Minibinder design against a bacterial globin: substitutions and their predicted effects

The target is a globin from bacteria, possibly one domain of a longer protein. Globins are compact, mostly helical proteins that typically hold a heme group. The binder is a minibinder of 68 residues. Both starting sequences are given here.

Target sequence: MSQTLFETMGGLPVLQRVHKIFYDKVYAHAWLKQFFAGHDQKAIEDRQTSFMAEKMGGPAAYTGKDIKMVHEAMYITPELFDLRNDLLEQSLQEAGLDEALRVRWLRIDNAFRKQIVKDSVESMYDNDWKYKKPIIIPKPAESERETPADR

Starting binder sequence: SLEEQIEELKAELAEMVAEETGESSDEIKERLKEALESEGFEPDEAYAILSFLAEFGAKAVKQFLKSN

The binding site combined helical and loop surface. Target residues Phe51, Ile108 and Phe112 gave it a greasy center, while Lys55, Lys68, Arg104 and Arg107 supplied positive charge around it. Near the target's start, Ser2 to Leu5 formed another edge. The binder met this surface mainly with its helix 3, helped by the loop before that helix.

The structures are computed models, and every effect on binding described here comes from a computed score of the interface, not from an experiment. Each design was compared with the running best, which changed only when stated.

1. Design 1 combined Ser51Gln and Phe52Glu, both in binder helix 3, and was predicted to bind far more weakly. In the starting binder, Ser51 rested against target Lys55, while Phe52 lay among target Phe51, Met52, Lys55, Ile108 and Phe112. The model of the new complex was too uncertain to give contacts for either replacement. A charged glutamate probably suited that greasy pocket poorly, but the pair was not separated. The starting binder remained the running best.

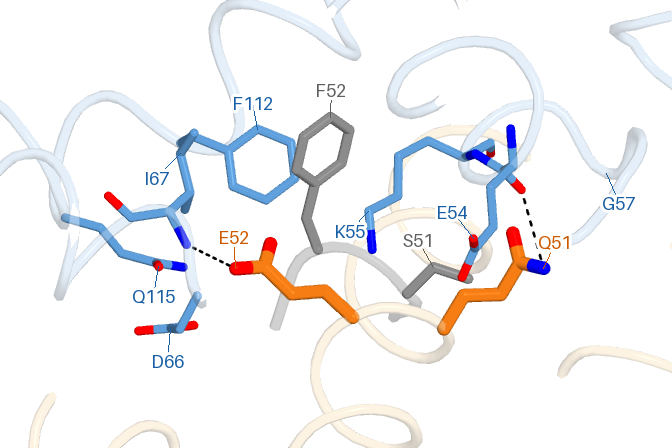
Close-up of Ser51Gln and Phe52Glu with target residues including Lys55, Ile67 and Phe112; the old side chains are gray, the new ones orange and the target's residues blue. Dashes in these pictures mark polar contacts in a single prediction; the discussion ignores those that don't recur across predictions.

2. Design 2 made one substitution in helix 3, Tyr47Gln, and the predicted effect was strongly positive. Tyr47 had lain against target Lys55, Met56 and Gly57. Gln47 instead used its side chain to hydrogen-bond to the backbone of Gly57. The likely gain was a polar partner for a polar backbone group, which the tyrosine had not provided. Tyr47Gln was carried forward in the new running best.

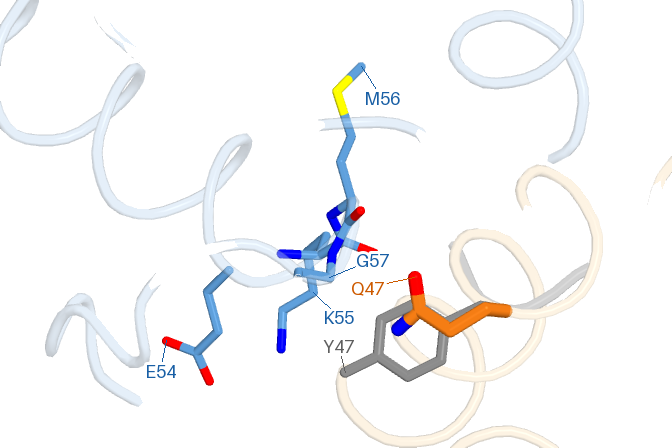
Close-up of Tyr47Gln with target residues Glu54, Lys55, Met56 and Gly57.

3. Design 3 carried Ala60Gly, in helix 4, and was predicted to bind about as well as the running best. Ala60 had touched target Gln115, and Gly60 kept only a trace of that contact. Binder Phe56 meanwhile gained contact with Gln115 and Ile116, while Ala48 lost its contact with Ile108. Removing so small a side chain probably cost little. The substitution was not kept.

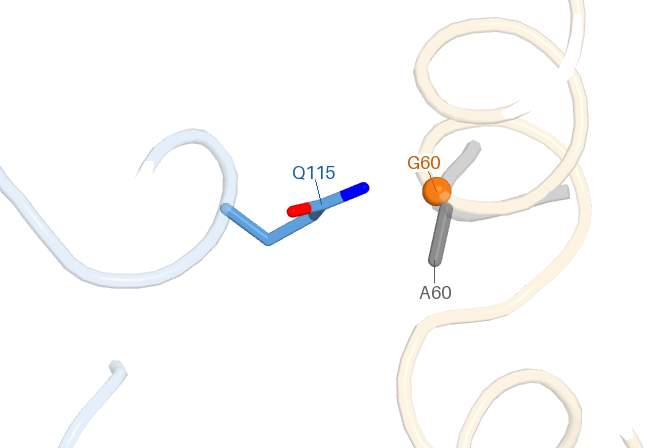
Close-up of Ala60Gly with target residue Gln115.

4. Design 4 brought together Phe41Tyr and Glu42Asp in the loop before helix 3, and Ile49Trp within that helix. It was expected to hurt binding badly. Phe41 had rested on target Arg107, Glu42 had made only marginal contact with Arg104, and Ile49 had sat against Ile108 and Phe112. The new complex could not be placed reliably, so its contacts are unknown. Tryptophan may have been too large for the space isoleucine filled, though any of the three could be responsible. The running best stood.

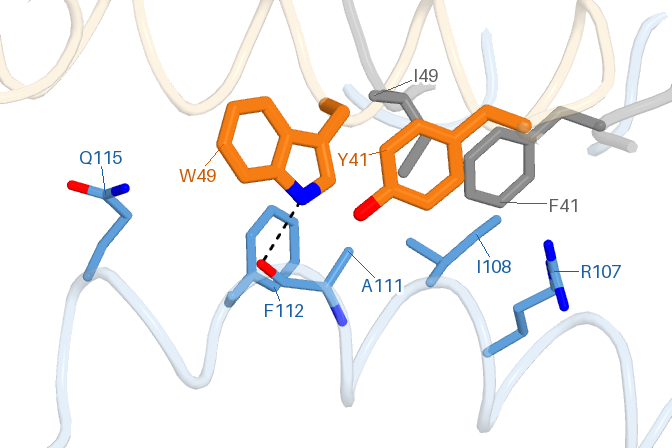
Close-up of Phe41Tyr and Ile49Trp with target residues including Arg107, Ile108 and Phe112.

5. Design 5 tested Leu2Lys, at the start of helix 1, and the predicted effect was strongly negative. Leu2 had made a single modest contact, with target Ser2. No dependable position emerged for the lysine. The substitution exchanged a greasy side chain for a charged one, but the loss of one small contact does not explain so large a drop. Leu2 was retained.

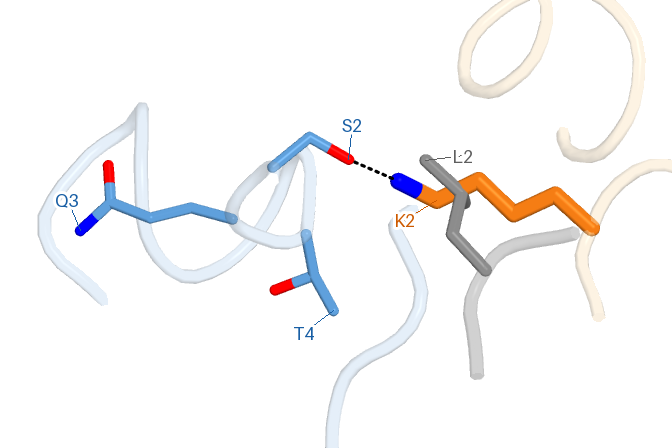
Close-up of Leu2Lys with target residues Ser2, Gln3 and Thr4.

6. Design 6 introduced Ala48Glu in helix 3 and was predicted to bind more weakly. Ala48 had touched only target Ile108, whereas Glu48 reached Lys55, Met56 and Ile108. Elsewhere, binder Gln5 gained a side-chain hydrogen bond to the backbone of Gly57, and the backbone of Glu55 gained one to Lys68. More contacts did not mean a better prediction. Perhaps placing a charge beside greasy Ile108 and Met56 outweighed them. Ala48 stayed.

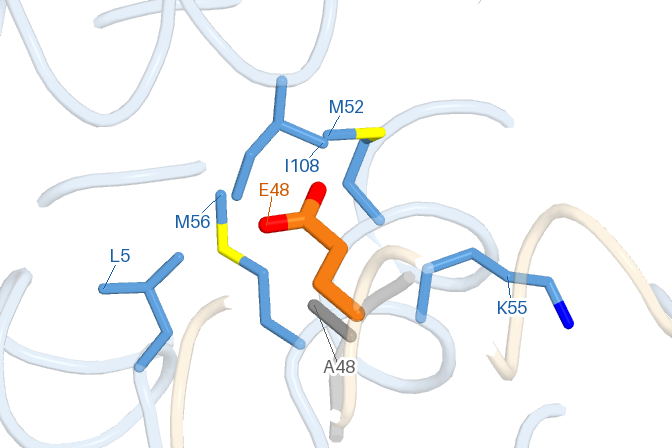
Close-up of Ala48Glu with target residues Leu5, Met52, Lys55, Met56 and Ile108.

7. Design 7 paired Leu2Tyr in helix 1 with Phe41Met in the loop, and a large loss of binding was predicted. Before the change, Leu2 lay against target Ser2 and Phe41 against Arg107. The modelled complex was not settled enough to show what Tyr2 or Met41 touched. Methionine gave up the aromatic ring facing Arg107, which may have mattered, but the two effects cannot be told apart. Neither substitution was kept.

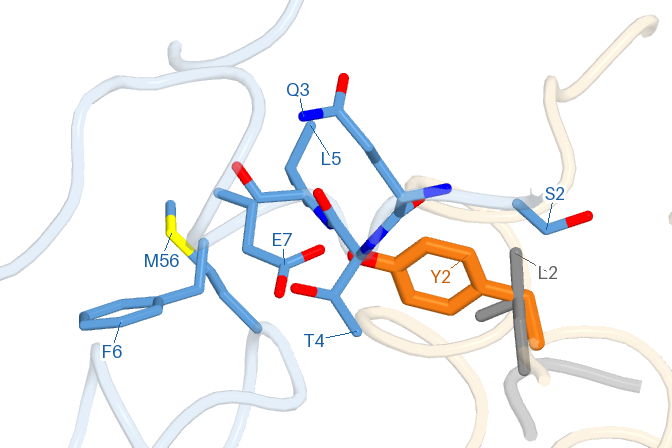
Close-up of Leu2Tyr, laid onto the earlier design's pose, with target residues including Ser2, Thr4 and Leu5.

8. Design 8 changed one acid for another in helix 3, Asp44Glu, and was predicted to bind far more weakly. Asp44 had contacted target Thr4 and Leu5 and formed a salt bridge with Arg104. Glu44 kept all of this and added further contact with Arg104. The listed contacts therefore do not explain the result. The longer side chain may simply have fitted less well. Asp44 remained.

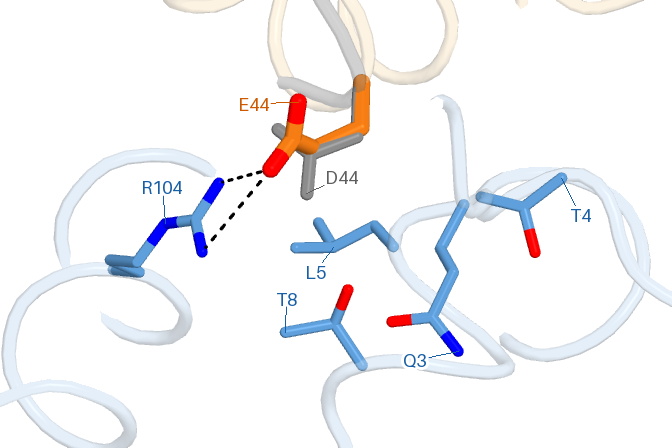
Close-up of Asp44Glu with target residues Gln3, Thr4, Leu5, Thr8 and Arg104.

9. Design 9 joined Leu2Tyr in helix 1, Gly40Asp in the loop and Ser51Gln in helix 3. It was expected to hurt binding severely. The original residues had made slim contacts: Leu2 with target Ser2, Gly40 marginally with Arg107, and Ser51 with Lys55. The replacements had no reliable modelled position. Nothing in the contacts singles out a cause, and the three were not separated. The running best was unchanged.

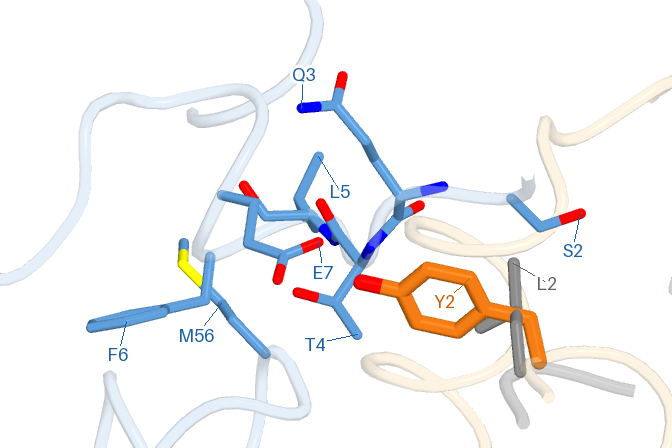
Close-up of Leu2Tyr, laid onto the earlier design's pose, with target residues including Ser2, Thr4 and Met56.

10. Design 10 contained Glu12Gln in helix 1, Glu30Gln in helix 2 and Phe52Ile in helix 3, and was predicted to bind more tightly. Positions 12 and 30 had no steady contact with the target before or after. Phe52 had touched target Phe51, Met52, Lys55, Ile108 and Phe112; Ile52 kept the last three and added Ala111. Ser67 also gained a hydrogen bond to Lys114, while Ile49 and Leu53 lost contact with Phe112. Isoleucine preserved the greasy character with less bulk, which may have helped, though the credit cannot be assigned. All three substitutions were carried forward.

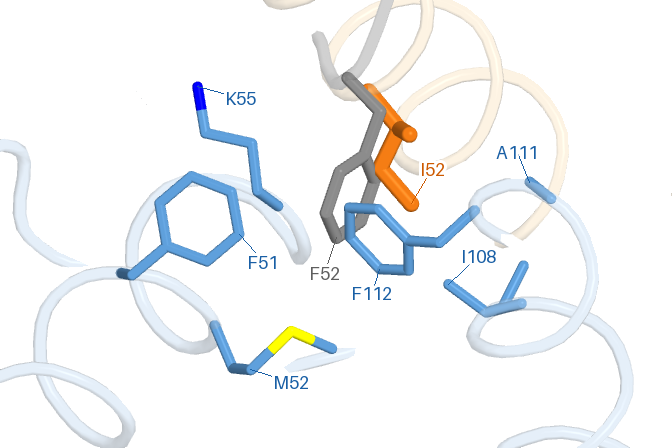
Close-up of Phe52Ile with target residues Phe51, Met52, Lys55, Ile108, Ala111 and Phe112.

11. Design 11 placed Asp44Glu in the updated running best, and the predicted effect was again strongly negative. The salt bridge with target Arg104 survived, as did contact with Leu5, but contact with Thr4 disappeared. Binder Gln47 lost its hydrogen bond to the backbone of Lys55, and Ile52 lost contact with Ile108. Charge was unchanged, so the extra length of glutamate is the likelier problem. Asp44 was retained.

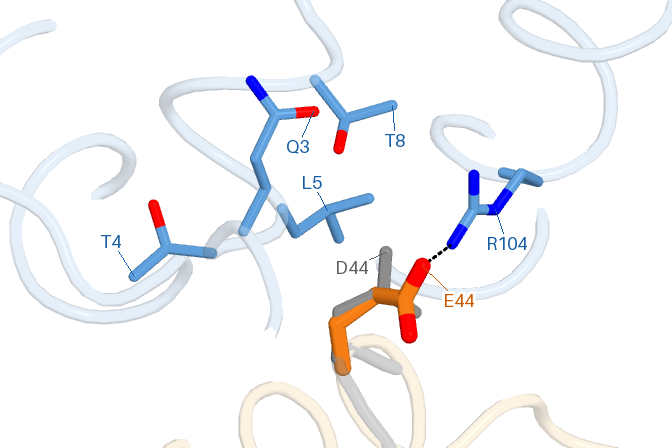
Close-up of Asp44Glu in the updated binder with target residues Gln3, Thr4, Leu5, Thr8 and Arg104.

12. Design 12 replaced an acid in helix 3 with a greasy residue, Glu55Met, and was predicted to bind more weakly. Glu55 had rested against target Phe51 and formed a salt bridge with Lys55. Met55 touched Phe51, Lys55 and Lys68 but could not form the salt bridge. Losing a negative charge beside positive target residues is a plausible reason. Glu55 stayed in place.

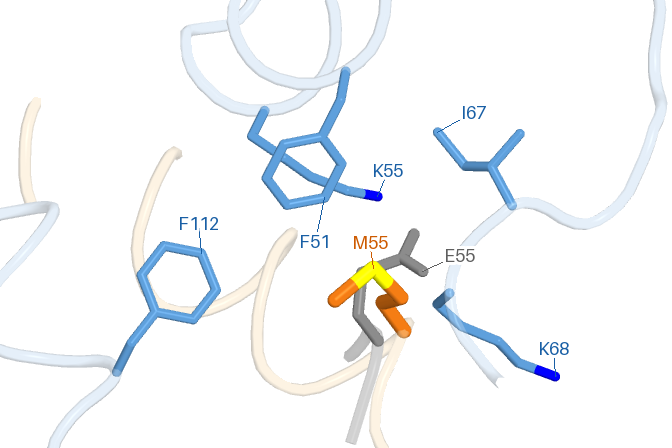
Close-up of Glu55Met with target residues Phe51, Lys55, Ile67, Lys68 and Phe112.

13. Design 13 combined Glu39Asn at the end of helix 2 with Gln63Ile in helix 4, and was expected to help binding. The backbone of residue 39 kept its hydrogen bond to target Arg107. Gln63 had hydrogen-bonded to Gln115, while Ile63 rested against Lys114 and Gln115. Ile49 and Leu53 also gained contact with Phe112. Broader greasy contact from Ile63 may have contributed, but the pair was not separated. Both substitutions joined the running best.

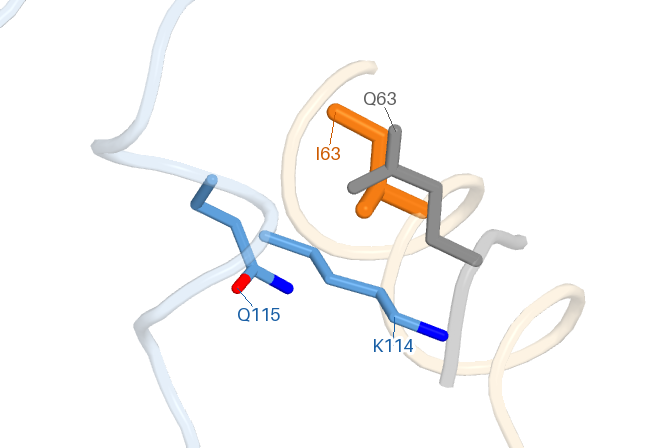
Close-up of Gln63Ile with target residues Lys114 and Gln115.

14. Design 14 made three substitutions in helix 3, Ile49Val, Ala54Ile and Glu55Asp, with almost no predicted change in binding. Val49 still touched target Ile108 and Phe112, and position 54 had no steady contact either way. Asp55 kept the salt bridge with Lys55 but lost contact with Phe51. The backbone hydrogen bonds from Asn39 and Phe56 also disappeared, while Phe56 gained contact with Gln115 and Ile116. The similar chemistry at positions 49 and 55 may account for the small net effect. None was kept.

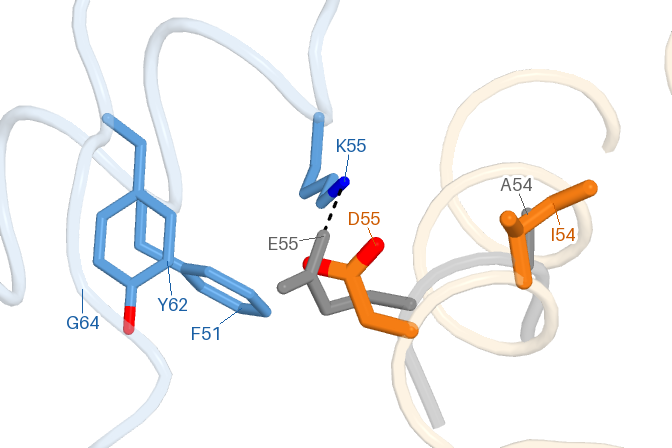
Close-up of Ala54Ile and Glu55Asp with target residues Phe51, Lys55, Tyr62 and Gly64.

15. Design 15 joined Ala48Lys in helix 3 with Ser67Glu in helix 4 and was predicted to bind far more weakly. Ala48 had made only light contact with target Leu5, Lys55, Met56 and Ile108, and Ser67 had rested against Lys114. The new contacts could not be read from the uncertain model. Lysine would have brought a positive charge near the target's own Lys55, a possible cause, but Ser67Glu was not tested apart from it. The running best stood.

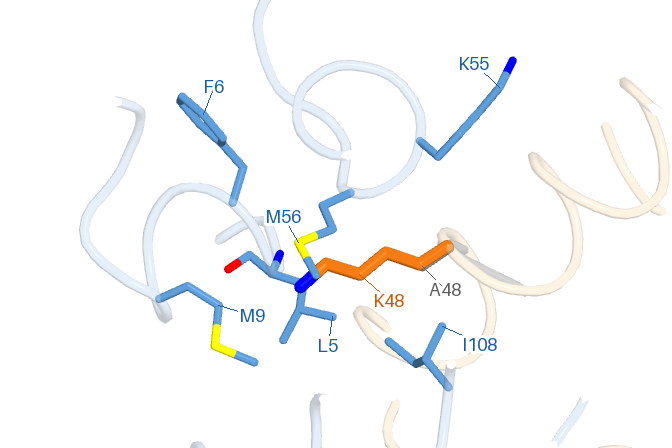
Close-up of Ala48Lys, laid onto the earlier design's pose, with target residues including Leu5, Lys55 and Ile108.

16. Design 16 carried Phe41Leu in the loop, with Gln47Leu and Ile49Val in helix 3, and the predicted effect was negative. Leu41 still rested on target Arg107, and Val49 still met Ile108 and Phe112. Leu47, however, had no steady contact, whereas Gln47 had hydrogen-bonded to the backbone of Lys55 and Gly57. Losing those polar contacts is a reasonable explanation, though not an isolated one. The substitutions were dropped.

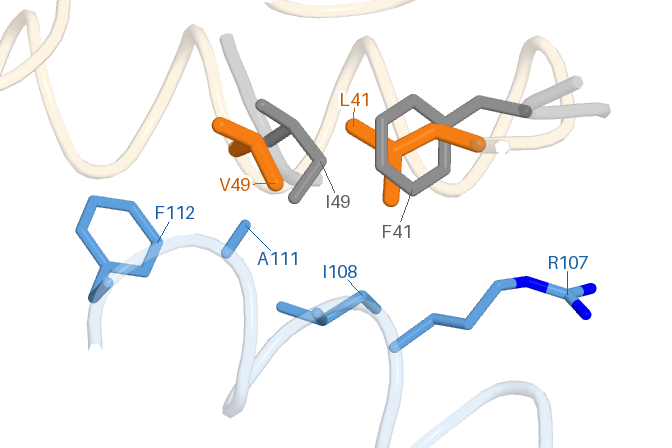
Close-up of Phe41Leu and Ile49Val with target residues Arg107, Ile108, Ala111 and Phe112.

17. Design 17 changed two lysines, Lys10Leu in helix 1 and Lys59Glu in helix 4, and its predicted binding was essentially level with the running best. Neither position had a steady target contact before or after. Ser67 lost its contact with target Lys114, without a noticeable net effect. Distance from the interface probably explains the tolerance. Neither substitution was carried forward.

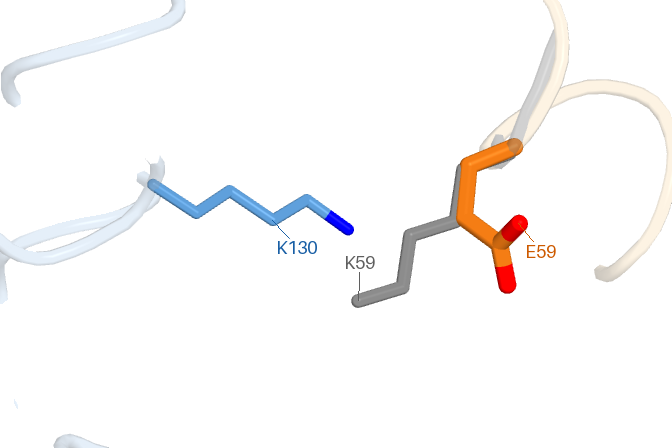
Close-up of Lys59Glu with target residue Lys130.

18. Design 18 combined Gln47Trp and Phe56Glu, both in helix 3, and was predicted to bind far more weakly. Trp47 touched target Lys55 but lost the glutamine's hydrogen bonds to the backbone of Lys55 and Gly57. Phe56 had lain against Ile67, Lys68 and Phe112, with a backbone hydrogen bond to Lys68; Glu56 retained only faint contact with Lys68 and Gln115. Both changes removed suitable chemistry, but their shares are unknown. The running best was unchanged.

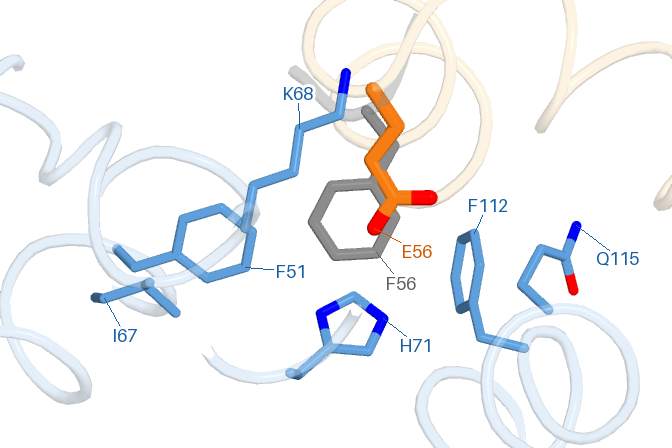
Close-up of Phe56Glu with target residues including Ile67, Lys68 and Phe112.

The overall best was design 13, which combined Tyr47Gln, Glu12Gln, Glu30Gln, Phe52Ile, Glu39Asn and Gln63Ile. It was predicted to bind far more tightly than the starting binder.

Final binder sequence: SLEEQIEELKAQLAEMVAEETGESSDEIKQRLKEALESNGFEPDEAQAILSILAEFGAKAVKIFLKSN

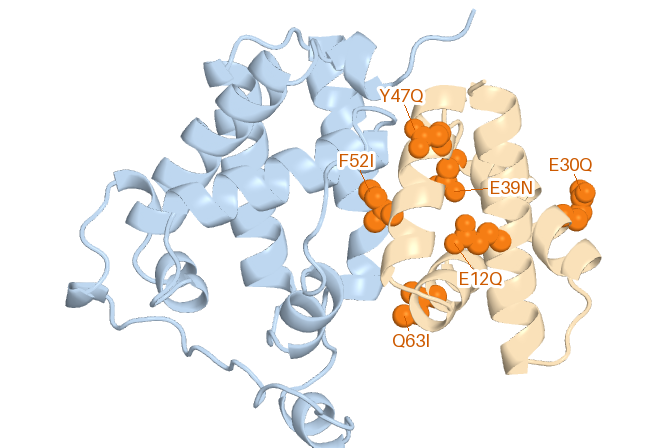
The whole final complex, with the target in pale blue, the binder in pale orange and the side chains that differ from the start as orange spheres.

What this target wants from a binder

The predictions favor a helix that sets greasy side chains against target Phe51, Ile108 and Phe112, with acids facing the surrounding positive charges. Binder positions 49, 52, 53 and 56 carry the greasy part. Isoleucine or valine kept the contacts at 49, and isoleucine at 52 belonged to an improved design. Glutamate at 52 or 56, and tryptophan at 49, appeared only in designs with large predicted losses, always alongside other substitutions.

Among the acids, Asp44 is the clearest case: glutamate was predicted to be far worse in two versions of the binder, even with the salt bridge to Arg104 intact. Position 55 favors an acid near Lys55, since methionine alone was unfavorable. Glu45 formed salt bridges with Arg104 and Arg107 but was never varied.

Position 47 favors glutamine, whose side chain can hydrogen-bond to the target's backbone. Replacing tyrosine with it helped on its own, while leucine and tryptophan appeared only in weaker combinations. Position 48 is best kept small and uncharged: glutamate alone was unfavorable, and lysine came in a failed pair. Leu2 is worth keeping too, although its slight contact does not explain why lysine was so costly.

Some advice is less certain. Isoleucine at 63 looks useful beside Lys114 and Gln115, but it arrived with Glu39Asn. Replacements at 40, 41 and 51 appeared only in losing combinations, so keeping Gly40, Phe41 and Ser51 is the cautious choice. Ala60 tolerated glycine, and positions 10 and 59, away from the interface, offer more freedom. Above all, a longer list of contacts did not guarantee a better prediction; size, charge and polarity had to suit the place.